# A nanobody against a Pseudonocardia DUF2283 protein

Target, a DUF2283 domain-containing protein from unclassified Pseudonocardia: MSVTLELDTSGDVAYLRFERLSADDARRVRTALVEDRQGVMYGALDFENEGKGRMVGLEILNASKRLPGRWLSEGENGE

Starting nanobody (VHH): EVQLVESGGGLVQAGGSLRLSCAASGRTDSIKTMGWFRQAPGKERTFVARINLLNDSTYYADSVKGRFTISRDNAKNTVYLQMNSLKPEDTAIYYCAAGLRAFFSGEYDYWGQGTQVTVSS

Predicted structure:
């Protein structure tokens, strides 16, 4: 089992998946939005079993600007 | 068991406006995002807009920014796409989609049957 990174370039959102869920289990995921005190939204944390279980994934907004460049299939900023 | 039904499509002159509706029914309490996609003949389905149902934040494809507005009815699981300043290149089948993630739009779990929008010059 490995952690996977899925990129949606059109929506500029990344998803780090820790677990693949059945349809029924996916409907029982509770999501916590991640926002700082200035109202800037960073993403979401997804927890199984109505929030009583383990984290199953992370959603990251503005992925093109917030993820390390090497995760976006671009080389490091080093020439 | 989520059904999405689009309505509001039709024929309109360039420069005109249309408002699409998408009603979600069934087990809708787990839906965290809804969005619109479109598919022109012979092309791939492409993203148009999404709305996060937890906090109402929105996101638009560059090609529709400033012309289209996604919104929802706060009392119902209904999402709207107001399309202004329509161009012939907006001609497509418009699909409503709903997802179980708050922001990630690369994989939506439920899809409607589509509604045709045709913009004549």
């Amino acid at each position: 089992m490995s952690v996977t990174l899925e990129l949606d370039t059109s929506g500029d959102v990344a998803y780090l998946r820790f677990e693949r869920l059945s349809a029924d289990d996916a409907r029982r995921v509770r999501t916590a939005l991640v926002e700082d005190r200035q109202g800037v939204m960073y993403g979401a944390l997804d927890f199984e079993n109505e929030g009583k279980g383990r984290m199953v994934g992370l959603e990251i907004l503005n992925a093109s600007k917030r993820l390390p460049g090497r995760w976006l299939s671009e080389g490091e900023n080093g020439e | 068991e989520v059904q999405l039904v689009e309505s509001g499509g039709g024929l309109v002159q360039a420069g005109g406006s249309l408002r699409l509706s998408c009603a979600a029914s069934g087990r809708t309490d787990s839906i965290k995002t809804m969005g619109w996609f479109r598919q022109a003949p012979g092309k791939e389905r492409t993203f148009v807009a999404r709305i996060n149902l937890l906090n109402d934040s929105t996101y638009y494809a560059d090609s529709v920014k400033g012309r289209f507005t996604i919104s929802r009815d706060n009392a119902k699981n209904t999402v709207y796409l107001q399309m202004n300043s329509l161009k012939p290149e907006d001609t497509a089948i418009y699909y409503c989609a709903a997802g179980l993630r708050a922001f990630f739009s690369g994989e939506y779990d439920y899809w409607g049957q589509g509604t045709q929008v045709t913009v004549s010059s």

The site lay mainly on the target's strands, where hydrophobic V13, L33 and L61 sat alongside Y15 and charged D8, R17 and E59, and it extended to a helix carrying A26 and R27. All structures and effects on binding here were computed estimates, presumably reasonable but never measured.

Numbering is sequential along each chain, with no antibody scheme, and residues belong to the binder unless assigned to the target. Each design was built on and compared with the reference, the best design up to then.

## CDR3 and the target's strands

G106D replaced a glycine whose backbone hydrogen-bonded to target D8. The swap was predicted to leave a much weaker binder. No reliable pose emerged, perhaps because aspartate restricted the loop and brought negative charge toward target E6 and D8.

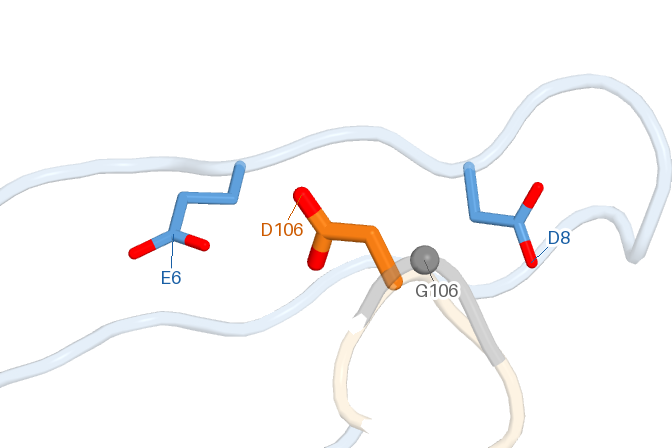
G106D laid onto the reference pose near target E6 and D8, with the old side chain gray, the new one orange and target residues blue. Here and below, any dashes link polar atoms that lie close in one sampled model; only those that persist from model to model count as bonds in the text.

A102Y enlarged a residue that held target E59 through a backbone hydrogen bond. Its computed effect on binding was strongly unfavorable. The binder could not be placed with confidence, suggesting too little room for a ring.

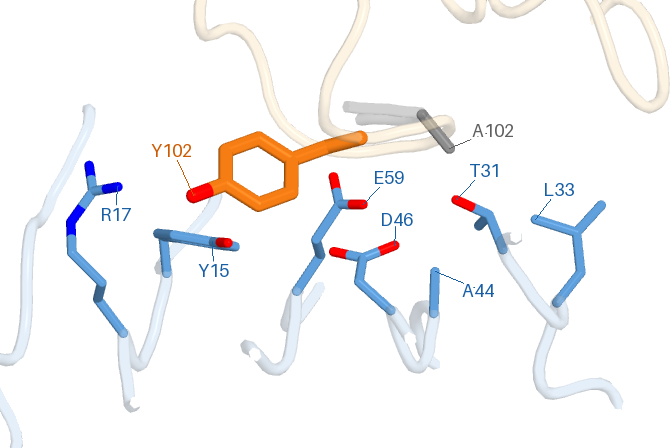
A102Y laid onto the reference pose among target T31, L33, A44 and E59.

N55W/F104V changed an asparagine resting on target L33 and a phenylalanine that covered target E6, D8, V13 and Y15 and bonded through its backbone to target E59. Predicted binding fell steeply, and the pose became uncertain. Valine probably covered too little surface, though the bulky tryptophan may also have contributed.

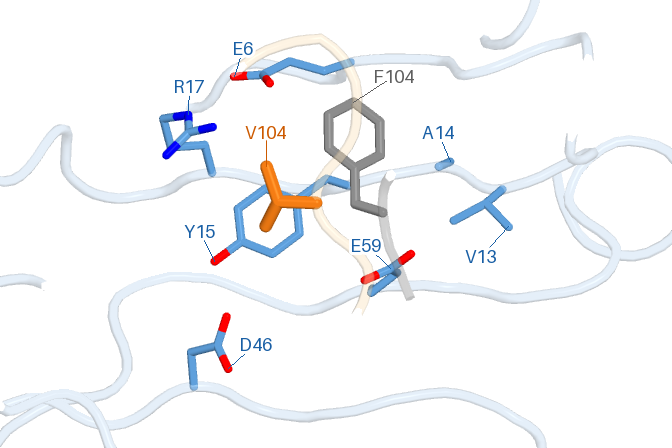
F104V with target E6, V13, Y15 and E59.

## Around target T31, L33 and E59

K32L, in CDR1, removed a lysine that hydrogen-bonded to the backbone of target V29 and lay against target T31. This was expected to make a far weaker binder. No dependable pose remained, plausibly because a leucine side chain cannot donate that hydrogen bond.

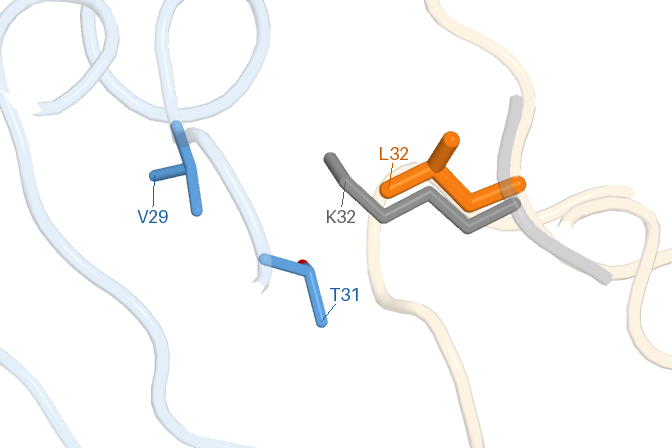
K32L beside target V29 and T31.

L54Y/E107T altered a CDR2 leucine touching target T31 and L33, and a CDR3 glutamate that formed a salt bridge with target R17 while lying near like-charged target E6. The pair was modelled as highly unfavorable for binding. Its placement was unresolved, and either the larger ring or the loss of the glutamate's charge could have been responsible.

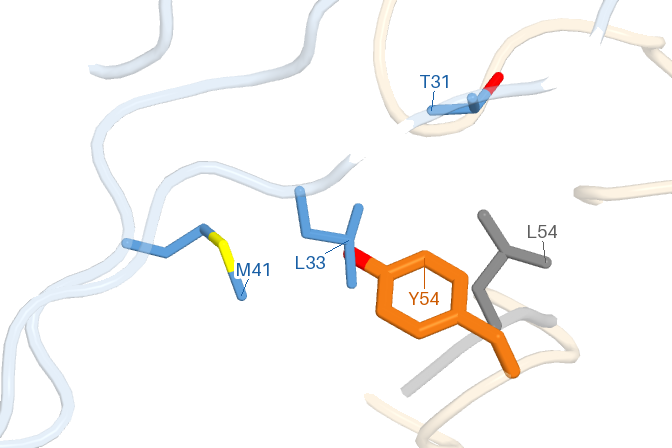
L54Y near target T31, L33 and M41.

R101D/F103G changed two CDR3 residues. R101 lay on target Y15 and E59, close to like-charged target R17. F103 nestled among target V13, L33, M41, G43, A44 and L61, with a backbone bond to target E59. Computed binding dropped sharply, with no trustworthy pose. Glycine presumably emptied the hydrophobic patch while aspartate faced acidic neighbors, but their shares could not be separated.

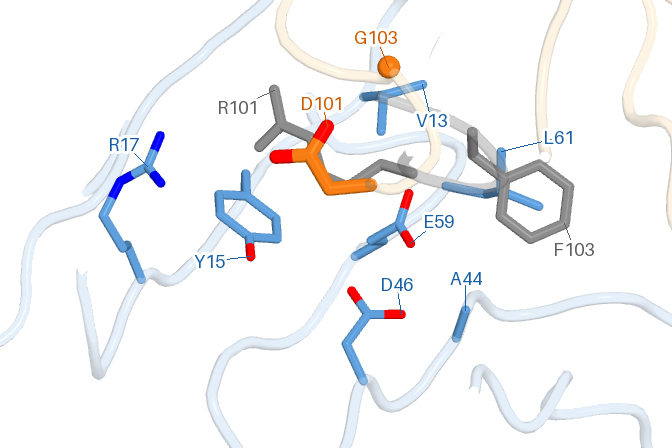
R101D/F103G laid onto the reference pose among target V13, Y15, D46, E59 and L61.

L54F exchanged the leucine on target T31 and L33 for an aromatic residue. The result was predicted to be a weaker binder. F54 kept only target T31, and neighboring N55 also left target L33, so the ring seemed to fit this surface less well.

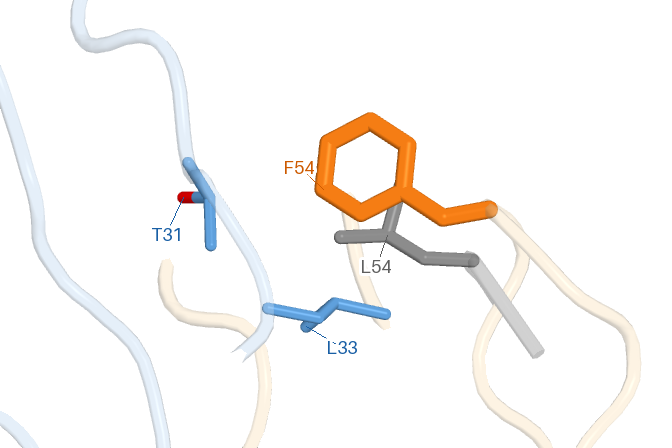
L54F beside target T31 and L33.

N52E put a charge on a CDR2 residue that only grazed target L33. The modelled effect was unfavorable. E52 found no lasting partner and N55 lost target L33, although R101 gained target V29 and F104 gained packing on target E59. An unpaired charge may have unsettled CDR2.

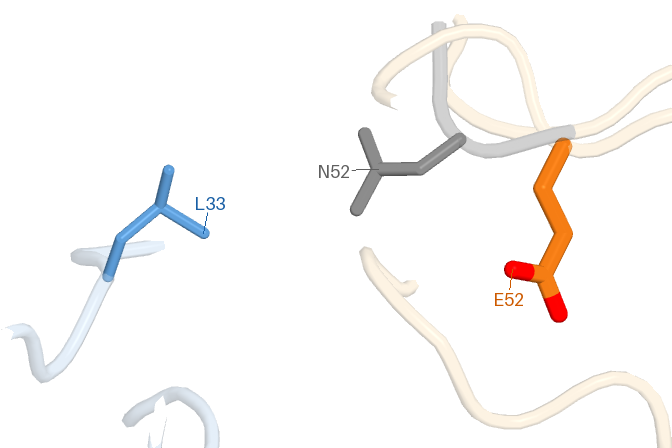
N52E near target L33.

## The charged side of the site

R27H/R50Q replaced binder R27, which sat near the target's own R27, and R50, which brushed target G11, V13 and L61. The predicted direction of binding was downward. H27 rested against target R27, while Q50 had no consistent contact. Any relief of repulsion was apparently outweighed, and the contacts did not show why.

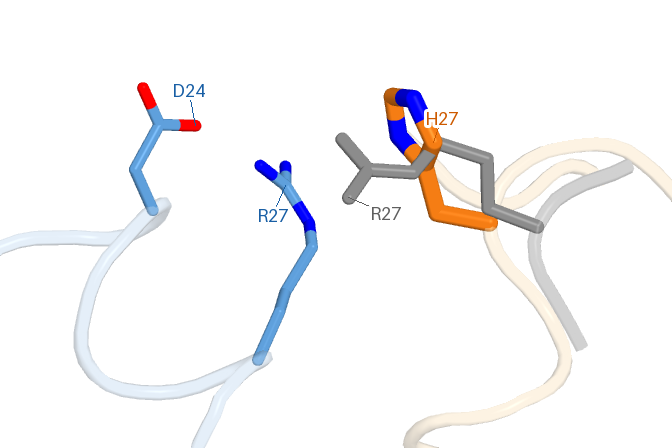
R27H with target D24 and R27.

R101F substituted a ring for the arginine lying on target Y15 and E59 near target R17. It was expected to leave an about equally good binder, and the reference was kept. F101 contacted target Y15, D46 and E59, while Y59 gained target L61 and Y108 gained target L21. Packing apparently could stand in for charge here.

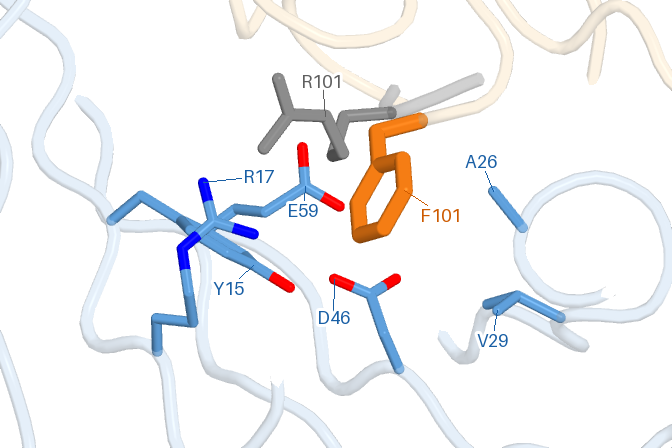
R101F among target Y15, R17, D46 and E59.

R101D/Y110W reversed that arginine's charge and replaced a tyrosine hydrogen-bonded to target R27. The computed effect was severely unfavorable, with no credible pose. A short acid near target D46 and E59 was a plausible cause, but R101D was never tried alone.

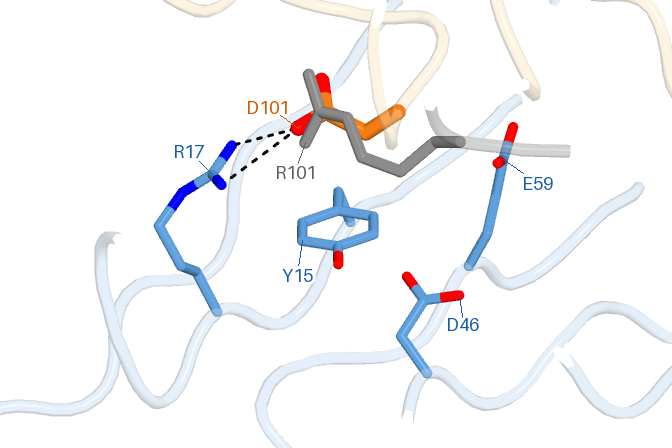
R101D among target Y15, R17, D46 and E59.

## CDR2 and its surroundings

N52V/S57D changed the asparagine grazing target L33 and a serine with no stable target contact. Predicted binding rose, and this design became the reference. V52 made no steady contact and D57 sat near like-charged target E35, but Y59 gained target L61 and F104 gained packing on target E59. The benefit looked indirect, perhaps arising from the shape of CDR2.

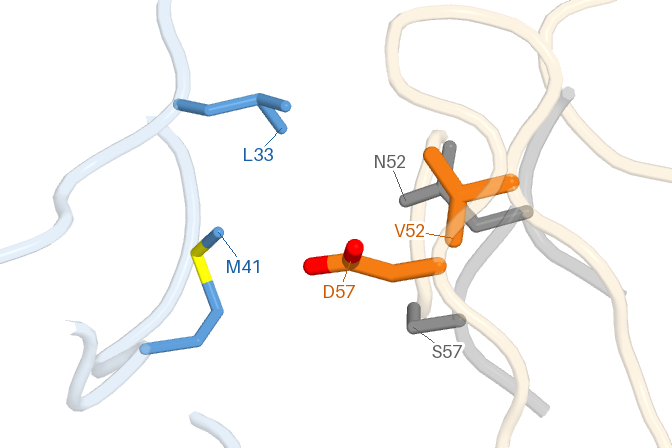
N52V/S57D near target L33 and M41.

L54S shortened the leucine touching target T31 and L33. The swap was modelled to give a weaker binder. S54 scarcely reached target L33, and N55 lost it too. Together with L54F, this suggested that the spot suited a medium-sized aliphatic side chain.

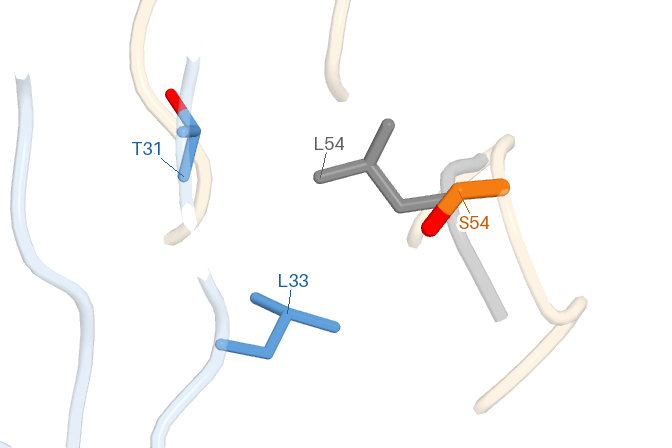
L54S beside target T31 and L33.

T33S removed a methyl group from a CDR1 residue with no regular target contact. Its predicted effect was favorable, and it was carried forward with N52V/S57D. S33 made no steady contact either, but D57 no longer sat near target E35. A small loop adjustment may have eased that repulsion, though the contacts left the cause unclear.

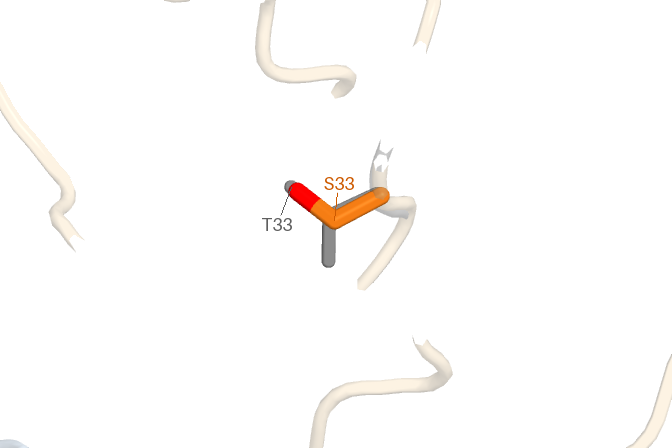
T33S, with no target residue close enough to be drawn.

D57S restored the original serine in place of an aspartate that now just skimmed target M41. Computed binding was essentially unchanged, so D57 stayed. S57 had no persistent contact. This pointed to N52V as the likelier source of the earlier gain, although the comparison now included T33S.

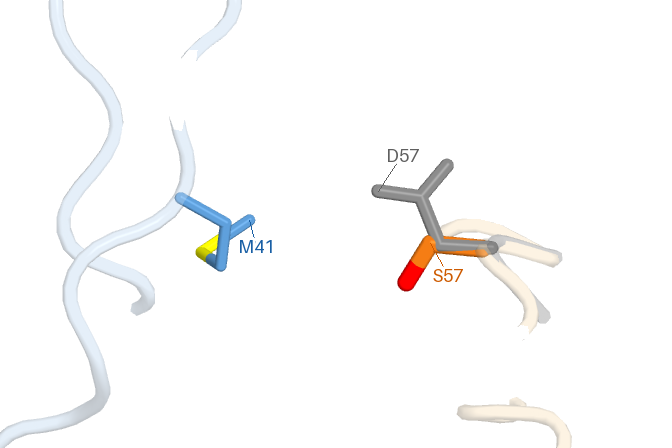
D57S near target M41.

## CDR3 and the flanking contacts

N55V/A102L replaced the asparagine on target L33 and the alanine backbone-bonded to target E59. The pair was predicted to leave a much weaker binder. L102 kept the bond and reached target T31, L33 and A44, and D57 settled on target M41. However, V55 hardly met target L33, L54 lost both its partners, and F103 stopped packing on target E59. L102 may have crowded out L54, though N55V could share the blame.

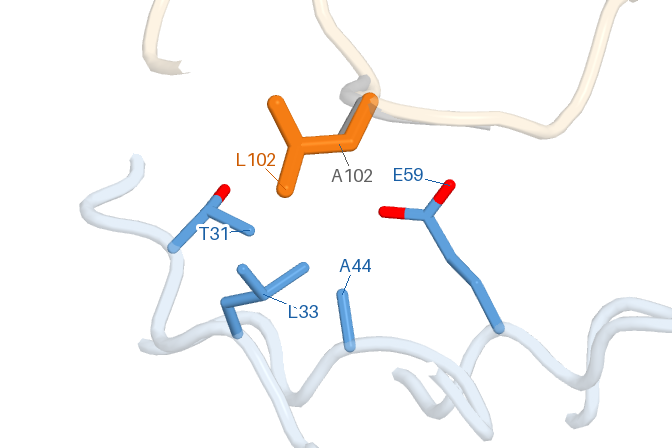
A102L among target T31, L33, A44 and E59.

R101Y/S105I changed a serine in faint contact with target D8 and an arginine that was by now well connected. In this reference, R101 formed a salt bridge with target D46, hydrogen-bonded to target Y15 and the backbone of target A26, and touched target V29 and E59. The modelled effect was unfavorable. Y101 lay on target Y15 and E59 and bonded to target R17, which Y108 lost, while I105 still barely met target D8. Losing the arginine's network may have mattered, but phenylalanine had been tolerated earlier, and S105I was not isolated.

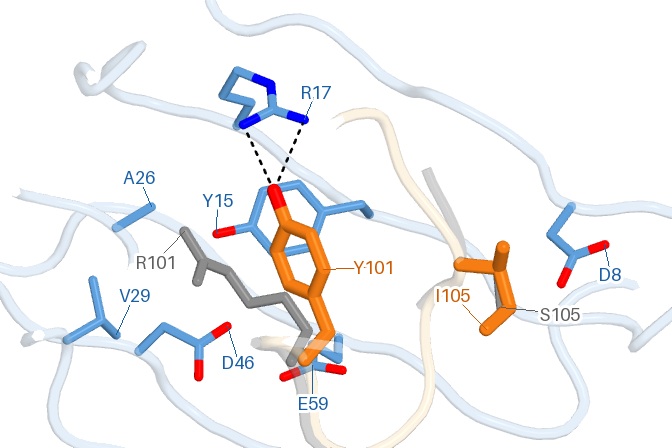
R101Y/S105I with target D8, Y15, R17, D46 and E59.

D57H/Y108W replaced the aspartate skimming target M41 and a tyrosine that lay on target A26 and hydrogen-bonded to target R17 and the backbone of target L21. Predicted binding went down. H57 packed against target M41, W108 kept only target A26, and E1 lost its salt bridge to target R27. The missing tyrosine hydroxyl was a likely cause, though histidine's part was unknown.

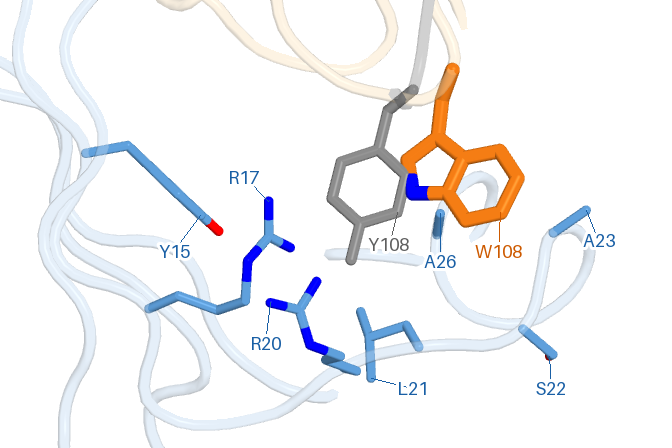
Y108W among target R17, R20, L21 and A26.

A102P put proline where alanine made its backbone bond to target E59. This was expected to yield a weaker binder. P102 touched target T31, L33 and E59 without that bond, and F103 lost target V13. Proline has no backbone NH to donate, and like the other replacements here it was probably too bulky.

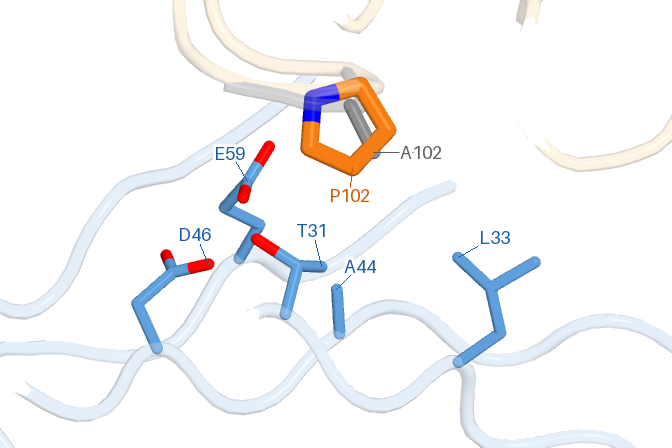
A102P among target T31, L33, A44 and E59.

## The whole interface

The best design carried T33S/N52V/S57D. It was predicted to bind far better than the start, with a confidently modelled interface.

Final sequence: EVQLVESGGGLVQAGGSLRLSCAASGRTDSIKSMGWFRQAPGKERTFVARIVLLNDDTYYADSVKGRFTISRDNAKNTVYLQMNSLKPEDTAIYYCAAGLRAFFSGEYDYWGQGTQVTVSS

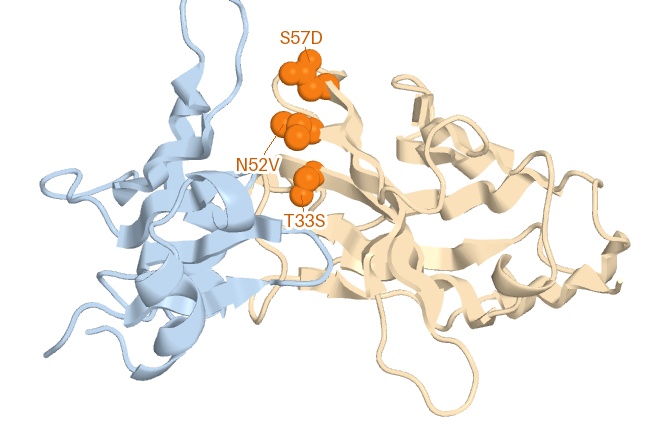
The final complex, with the target pale blue, the binder pale orange and the side chains that differ from the start as orange spheres.

The predictions favored a CDR3 whose backbone at A102, F103 and F104 hydrogen-bonded to target E59. F103 covered the hydrophobic patch around target V13, L33 and L61, and F104 lay across target E6, D8 and Y15, although neither ring was substituted alone. Small residues were preferred at A102 and G106.

Around that core, the modelled interface favored a hydrogen-bond donor at K32 for the backbone of target V29, and leucine at 54 against target T31 and L33. R101 paired with target D46, though phenylalanine served about as well in the starting background. E107 formed salt bridges with target R17 and R20, and Y108 added hydrogen bonds to target R17 and L21.

The predicted gains came from outside the main contacts, with serine at 33 and probably valine at 52, while 57 accepted serine or aspartate. The predictions argued against bulk or proline at 102, a ring or serine at 54, and acids at 52, 106 and probably 101.